# Minibinder designs against a phosphoglycerate mutase family protein

The target was a phosphoglycerate mutase family protein from Propionibacteriales, possibly a single domain of it.

Target sequence: MSSSIIHSTAPATRLVLLRHGQTDWNVAGRFQGQLDVGLNDVGRAQAEAAATAVQALAPDVVYSSNLSRALDTARLVTRTTGLEVNADERLQEINVGTWGGLTGTEMADREPGFAAALRNGTDFRRSPQGETADEVGTRMRLALTEIVGRHEGSTILVVSHGLAIRMACGYLLGWDFAHTWQLGPMGNCGWSVLVRTAERPWRLEAYNRVADVG

Starting binder, 93 residues: MKELTPEEVMEIREFIVKRILEYLRENGLSDLSEEELDEIAYEVIEEYLKENLGLDIDDYEIEVEIKIFDDFDGYNENGRGAIAQLKIKPKNQ

Predicted structure:
Amino acid sequence: MSSSIIHSTAPATRLVLLRHGQTDWNVAGRFQGQLDVGLNDVGRAQAEAAATAVQALAPDVVYSSNLSRALDTARLVTRTTGLEVNADERLQEINVGTWGGLTGTEMADREPGFAAALRNGTDFRRSPQGETADEVGTRMRLALTEIVGRHEGSTILVVSHGLAIRMACGYLLGWDFAHTWQLGPMGNCGWSVLVRTAERPWRLEAYNRVADVG
Amino acid sequence: MKELTPEEVMEIREFIVKRILEYLRENGLSDLSEEELDEIAYEVIEEYLKENLGLDIDDYEIEVEIKIFDDFDGYNENGRGAIAQLKIKPKNQ
Repeated sequence: MSSSIIHSTAPATRLVLLRHGQTDWNVAGRFQGQLDVGLNDVGRAQAEAAATAVQALAPDVVYSSNLSRALDTARLVTRTTGLEVNADERLQEINVGTWGGLTGTEMADREPGFAAALRNGTDFRRSPQGETADEVGTRMRLALTEIVGRHEGSTILVVSHGLAIRMACGYLLGWDFAHTWQLGPMGNCGWSVLVRTAERPWRLEAYNRVADVG
Repeated sequence: MKELTPEEVMEIREFIVKRILEYLRENGLSDLSEEELDEIAYEVIEEYLKENLGLDIDDYEIEVEIKIFDDFDGYNENGRGAIAQLKIKPKNQ
């Protein structure tokens, strides 16, 4: 038996999860969900500021939610790399259904369960047609596991949304909703890094790093 | 003395929320005292009544309650949301 086999390790897979830049609905405190709200000027500046740090991570492949705020962020942060952005609808934000466009105040008036969930820190369905955070965590984990399977040993950039990335981080680590919910919210153009090898399950190497906007 | 419409009450509530969240962001704060919240709320109410409606805040009975919470769905930059409840009616009701 050759000793070179003992020293051989598979290359690490790095998953870089980047939240889209600011939108006017972020500023207004309105639920966006899967509504196609675009970046504002601050959001584009945030993406430009993040691009240097993200490119220093040397992504080999890029995936993005197909919502324009995520796609435009992906294109901005990778524009000098020659990489094509692979749009994937499974990477969308939580579906909020009929709550789209409402503020937290409007939601609290309209839906008593929303206020109770805020007080208790529990999961809930975002309108009858929407998703729970657990459903998002499940679909993000499945999608990212499949994407990682296509690109083992590489650095994968994934541009997605605040709740979707938060849930993905926890669910890839094997956490349930309650533990995942202890992670803080992602900043606009904040990014997180998970790393996996053949010998180790996913590790959260960084959470919610944000570049300064000058 | 005018009774405010539900739309006017909702607009004031949203302005209160916006002002509070801007204040938290500008000062790097995660919360405010009840007194500080009330002070901001009364400034917004007074401005709105005077500038938009030509009304005097002293003619109204006002109850306001504000709750700050973690922004679960990430719709705010600083990770905080707020909900304002407002009861406002003319005095002598």

The site combined a helical stretch of the target, including T105, D109 and L118, with a region around R19, F31 and R166. The binder initially met the former with its first helix and both strands, and the latter with the loop between those strands. All structures and binding effects here came from computation, not experiment. Each design was made from, and compared with, the best so far, called the working design.

## Design 1: R to Y at position 13, F to L at 72, A to M at 82

These replacements gave a large predicted loss. Binder R13 had formed a salt bridge with target D109, which tyrosine cannot do, and binder F72 had rested against target L118 and W181. No reliable pose emerged, leaving the cause open.

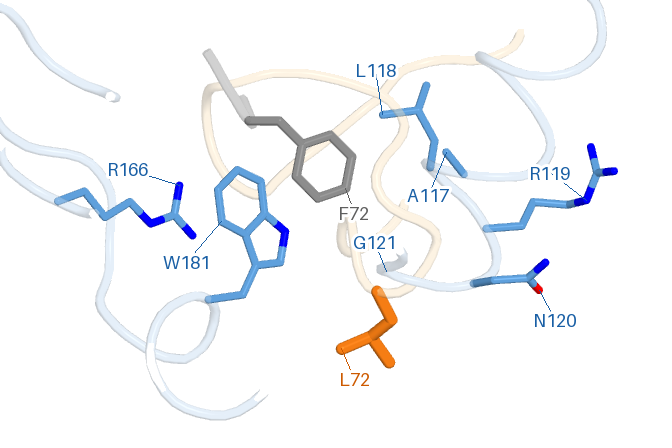
F to L at 72, overlaid on the earlier pose near target L118 and W181, with the old side chain gray, the new orange and target residues blue. Throughout, dashed lines are the polar contacts of just the one model drawn; some don't hold up in repeat predictions, and the text doesn't count them.

## Design 2: E to D at position 77, A to V at 82

The calculation was indifferent to this pair, and it was not kept. The shorter acid at loop position 77 turned a glancing contact with target Q22 into a hydrogen bond, without evident benefit. Strand position 82 still only grazed target T105.

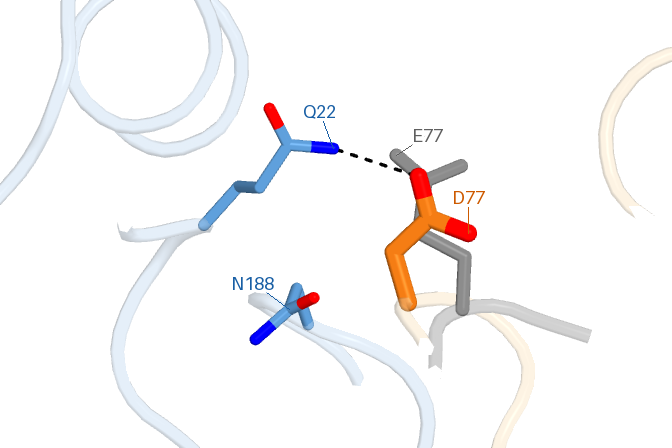
E to D at 77, with target Q22 and N188.

## Design 3: D to E at position 71, G to K at 74

Both loop replacements together were predicted to be harmful. The backbone of binder G74 had hydrogen-bonded to target R19. Lysine may have restricted the loop or brought like charges together, but the pose was too uncertain to tell.

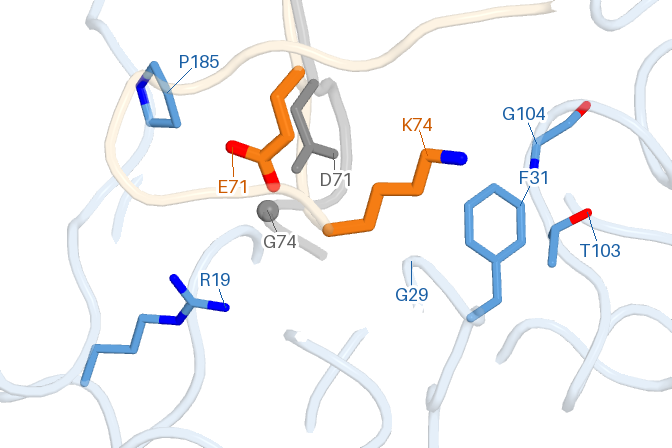
G to K at 74 and D to E at 71, overlaid on the earlier pose near target R19 and P185.

## Design 4: E to P at position 14, F to W at 69

The calculation strongly disfavored this design and could not place it reliably. Binder E14 had hydrogen-bonded to target T103; proline lacks that polar side chain and tends to disrupt helices. Tryptophan also added bulk where binder F69, on the first strand, had met target L118.

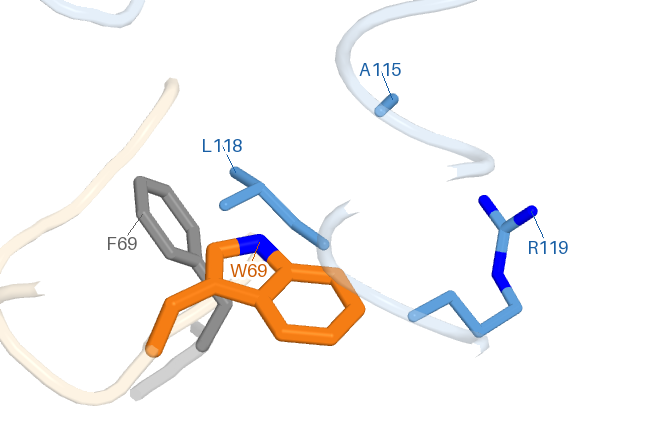
F to W at 69, with target A115, L118 and R119.

## Design 5: F to Q at position 69, F to L at 72

A predicted loss followed, with no dependable pose. Both binder rings had lain against target L118, so removing them together may have left too little hydrophobic contact.

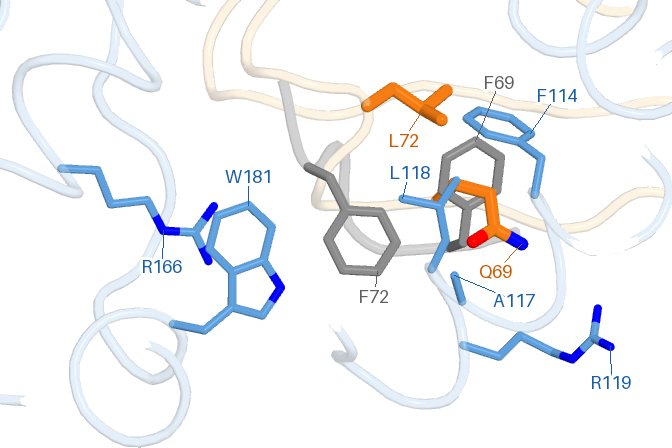
F to L at 72 and F to Q at 69, with target F114, L118 and W181.

## Design 6: Y to Q at position 75, E to H at 77, I to Q at 83

This combination was predicted to be very harmful. Binder Y75 had touched target G29 and F31, and binder I83 had touched target A108. Glutamine made both positions more polar, but the unresolved pose could not show which replacement mattered.

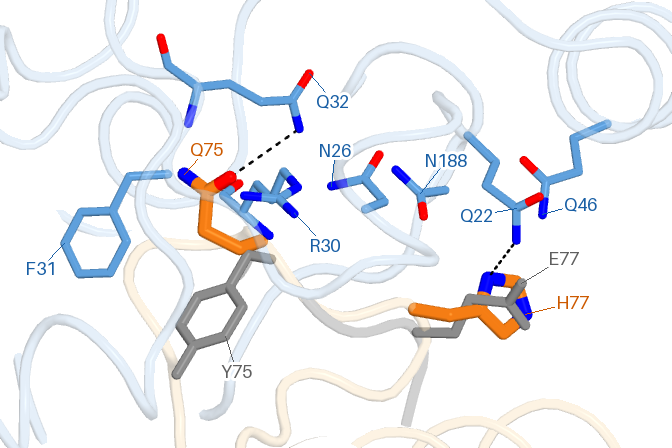
Y to Q at 75 and E to H at 77, with target Q22, F31 and N188.

## Design 7: R to A at position 13, F to G at 72

The pair was disfavored by the calculation. It removed the binder's charged partner for target D109 and its ring against target L118 and W181. Whether anything compensated was unclear, since the binder's placement was uncertain.

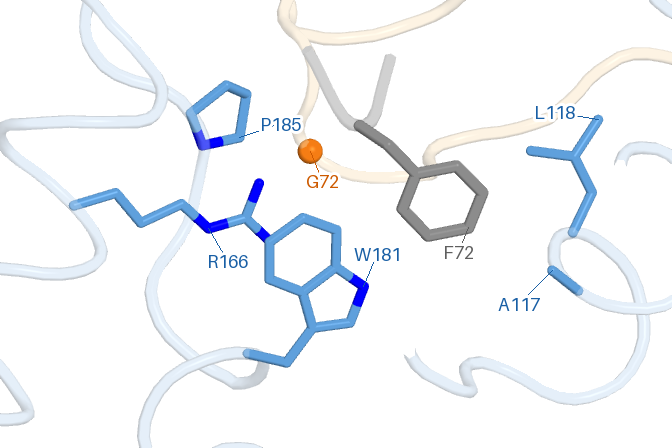
F to G at 72, overlaid on the earlier pose near target L118, R166 and W181.

## Design 8: E to P at position 14, D to E at 73, E to R at 77

The result was a large predicted loss, without a trustworthy pose. Proline again entered the binder's helix, while the loop had a charge reversed and its salt-bridge partner for target R126, D73, lengthened. These effects could not be separated.

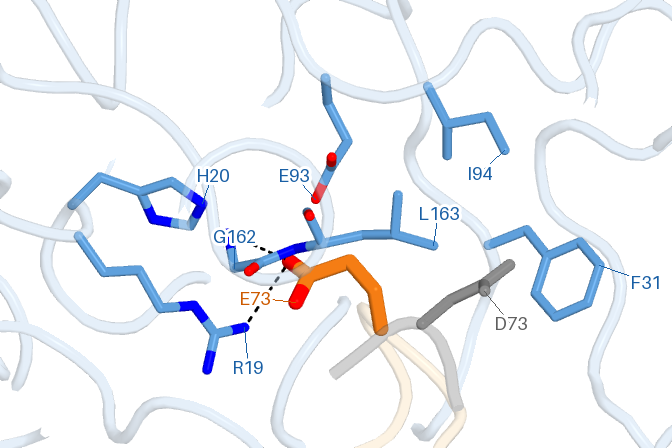
D to E at 73, with target R19, F31 and E93.

## Design 9: L to R at position 21, Y to E at 75

These replacements were predicted to be helpful, and this became the working design. Binder L21, in the first helix, had made no stable target contact. Arginine, a long hydrogen-bond donor, reached the backbone of target N26 and V27. Binder E75 retained tyrosine's contacts with target G29 and F31 and added R30, whose charge suits an acid. Either replacement could have contributed.

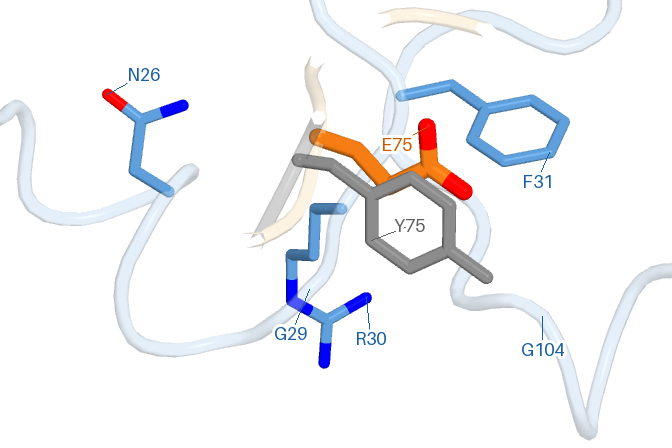
Y to E at 75, with target G29, R30 and F31.

## Design 10: N to D at position 76, G to N at 81, I to A at 83

The calculation favored this set, and all three replacements were carried forward. On the second strand, binder N81 hydrogen-bonded to the backbone of target G29, where glycine had offered no lasting contact. Binder A83 kept target T105 but gave up G104 and A108. Binder F69 now reached target G104 and F114, perhaps using space isoleucine had vacated. Loop position 76 remained marginal.

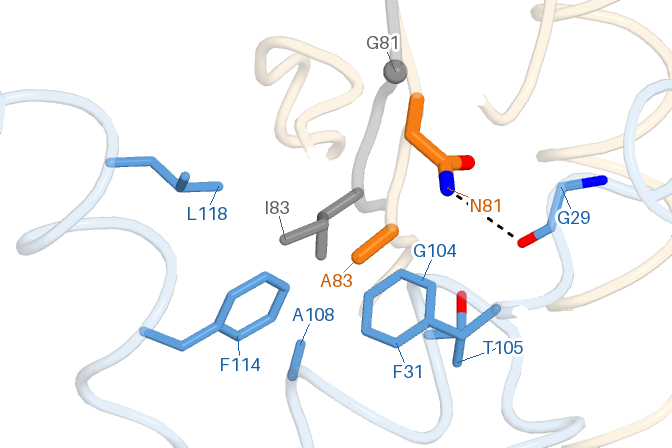
I to A at 83 and G to N at 81, with target G29, G104 and T105.

## Design 11: E to R at position 14, F to L at 72, A to S at 83

Predicted binding suffered a large loss. Arginine removed the like-charge pairing of binder E14 with target E106, but also its hydrogen bond to target T103, and neighboring helix contacts with target T105 disappeared. Binder L72 kept only target F31 from a broad patch that had included F114, L118 and W181. Binder S83 still touched target T105, so the other replacements seemed likelier causes.

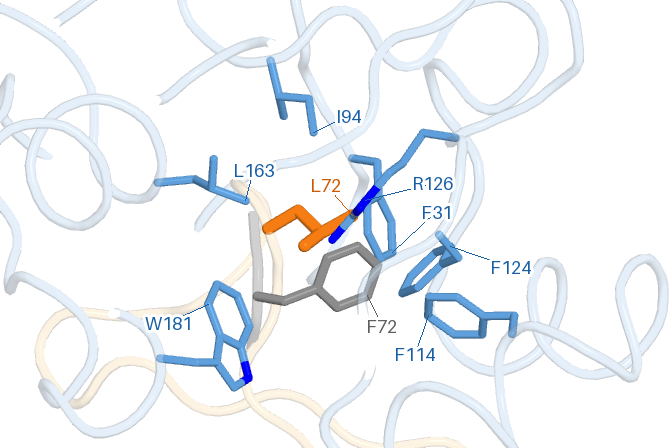
F to L at 72, with target F31, F114 and W181.

## Design 12: F to K at position 72, G to R at 79, A to L at 82

This design was heavily disfavored, and the model found no convincing pose. Lysine put a charge where binder F72 had occupied a largely hydrophobic patch near target R126, plausibly a poor match. Binder positions 79 and 82, previously peripheral, also became much bulkier.

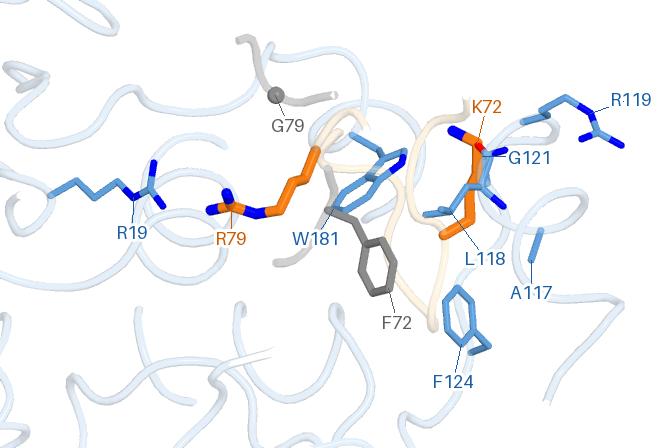
F to K at 72 and G to R at 79, overlaid on the earlier pose near target L118 and W181.

## Design 13: K to I at position 67, F to G at 72

The pair produced a predicted gain and became the working design. The pose shifted: binder G72 gave up the ring's packing and formed a backbone-to-backbone hydrogen bond with target L163. Binder D70 gained a salt bridge with target R166, and the backbone of binder D73 bonded to target R19. Binder I67, on the first strand, only brushed target A115 and R119, where lysine had made no steady contact.

Glycine may have let the loop settle closer. It had also appeared in the disfavored design 7, so any benefit apparently depended on the surrounding sequence.

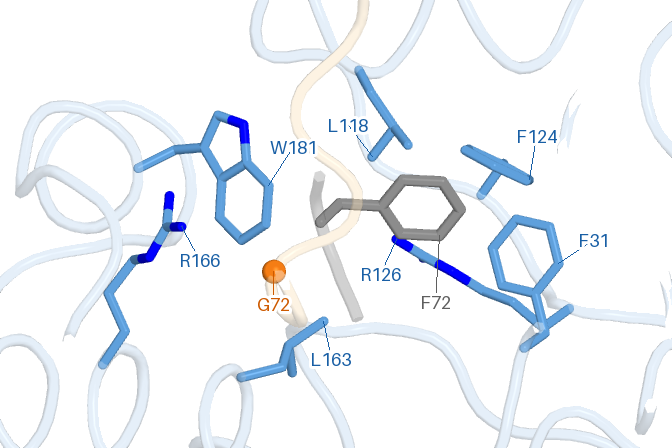
F to G at 72, with target F31, L163, R166 and W181.

## Design 14: G to A at position 72, D to Y at 73

A large predicted loss resulted. Binder A72 lost the backbone bond to target L163. Binder D73 had formed a salt bridge with target R19 and hydrogen bonds with target N26 and Q32; tyrosine lay against target G29 and F31 instead. Binder E75 also lost its bonds to target Q22 and N188, suggesting that the loop's polar contacts depended on one another.

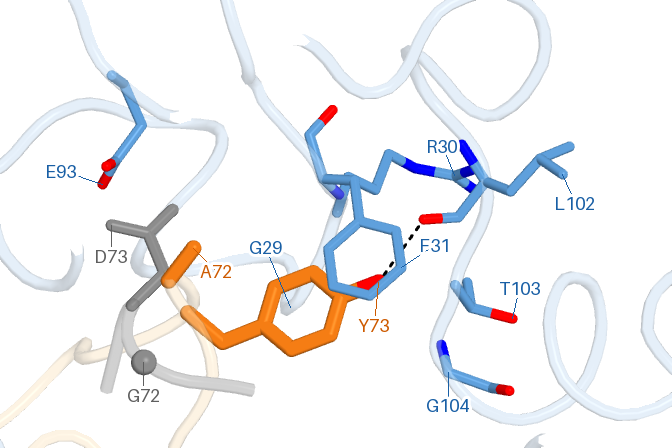
D to Y at 73 and G to A at 72, with target G29, F31 and E93.

## Design 15: D to E at position 73, N to D at 81

Although chemically modest, these replacements were predicted to be very harmful. Binder E73 kept the bond to target Q32 but lost R19 and N26, suggesting that length mattered as well as charge. Binder D81, lacking asparagine's amide donor, lost the bond to the backbone of target G29. New salt bridges to target R119 and R126 did not compensate.

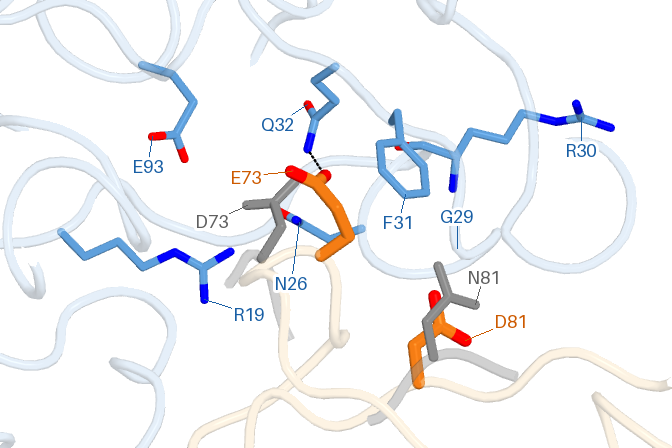
D to E at 73 and N to D at 81, with target R19, N26, G29 and Q32.

## Design 16: F to M at position 69, R to A at 80

The calculation disfavored this pair by a wide margin. Binder M69 kept target G104 and F114 but exchanged A115 for F31 and L118. In the loop, binder A80 lost arginine's contact with target P185, and binder G72 lost its bond to target L163. The flexible methionine or the shortened side chain at 80 may have unsettled the loop.

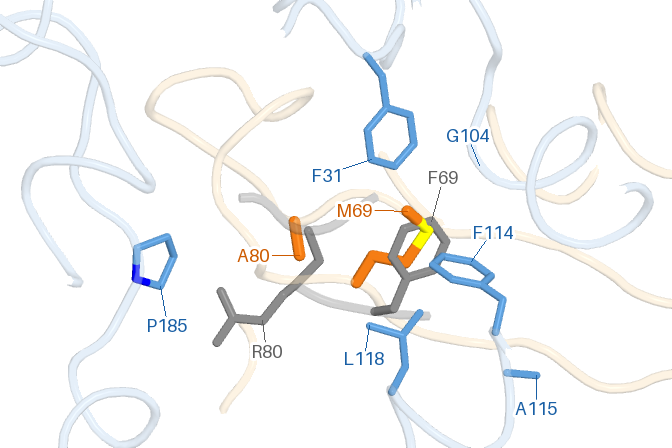
F to M at 69 and R to A at 80, with target F114, A115 and P185.

## What the predictions favored for this target

Design 13 was the best overall, combining the replacements of designs 9, 10 and 13. It showed a large predicted gain over the start and a confidently modelled interface.

Final sequence: MKELTPEEVMEIREFIVKRIREYLRENGLSDLSEEELDEIAYEVIEEYLKENLGLDIDDYEIEVEIIIFDDGDGEDENGRNAAAQLKIKPKNQ

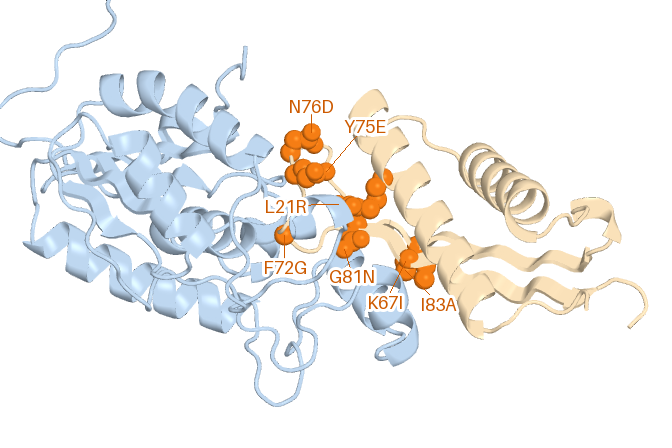
The final complex, with the target pale blue, the binder pale orange and side chains differing from the start as orange spheres.

The predictions favored a close-fitting, acidic binder loop: D70 against target R166, glycine at 72 beside target L163, the short acid D73 and G74 at target R19, and E75 reaching target Q22 and N188. Around it, they favored hydrogen-bond donors, binder R21 and N81, facing the target backbone at N26, V27 and G29. Binder F69 supplied a ring against target F114 and A115, while binder R13 and E14 tied the helix to target D109 and T103.

Disfavored designs included those with proline or arginine at binder position 14, a longer or aromatic residue at 73, an acid at 81, or any tested substitute for F69. Because replacements always came in groups, these preferences remained inferences about individual positions.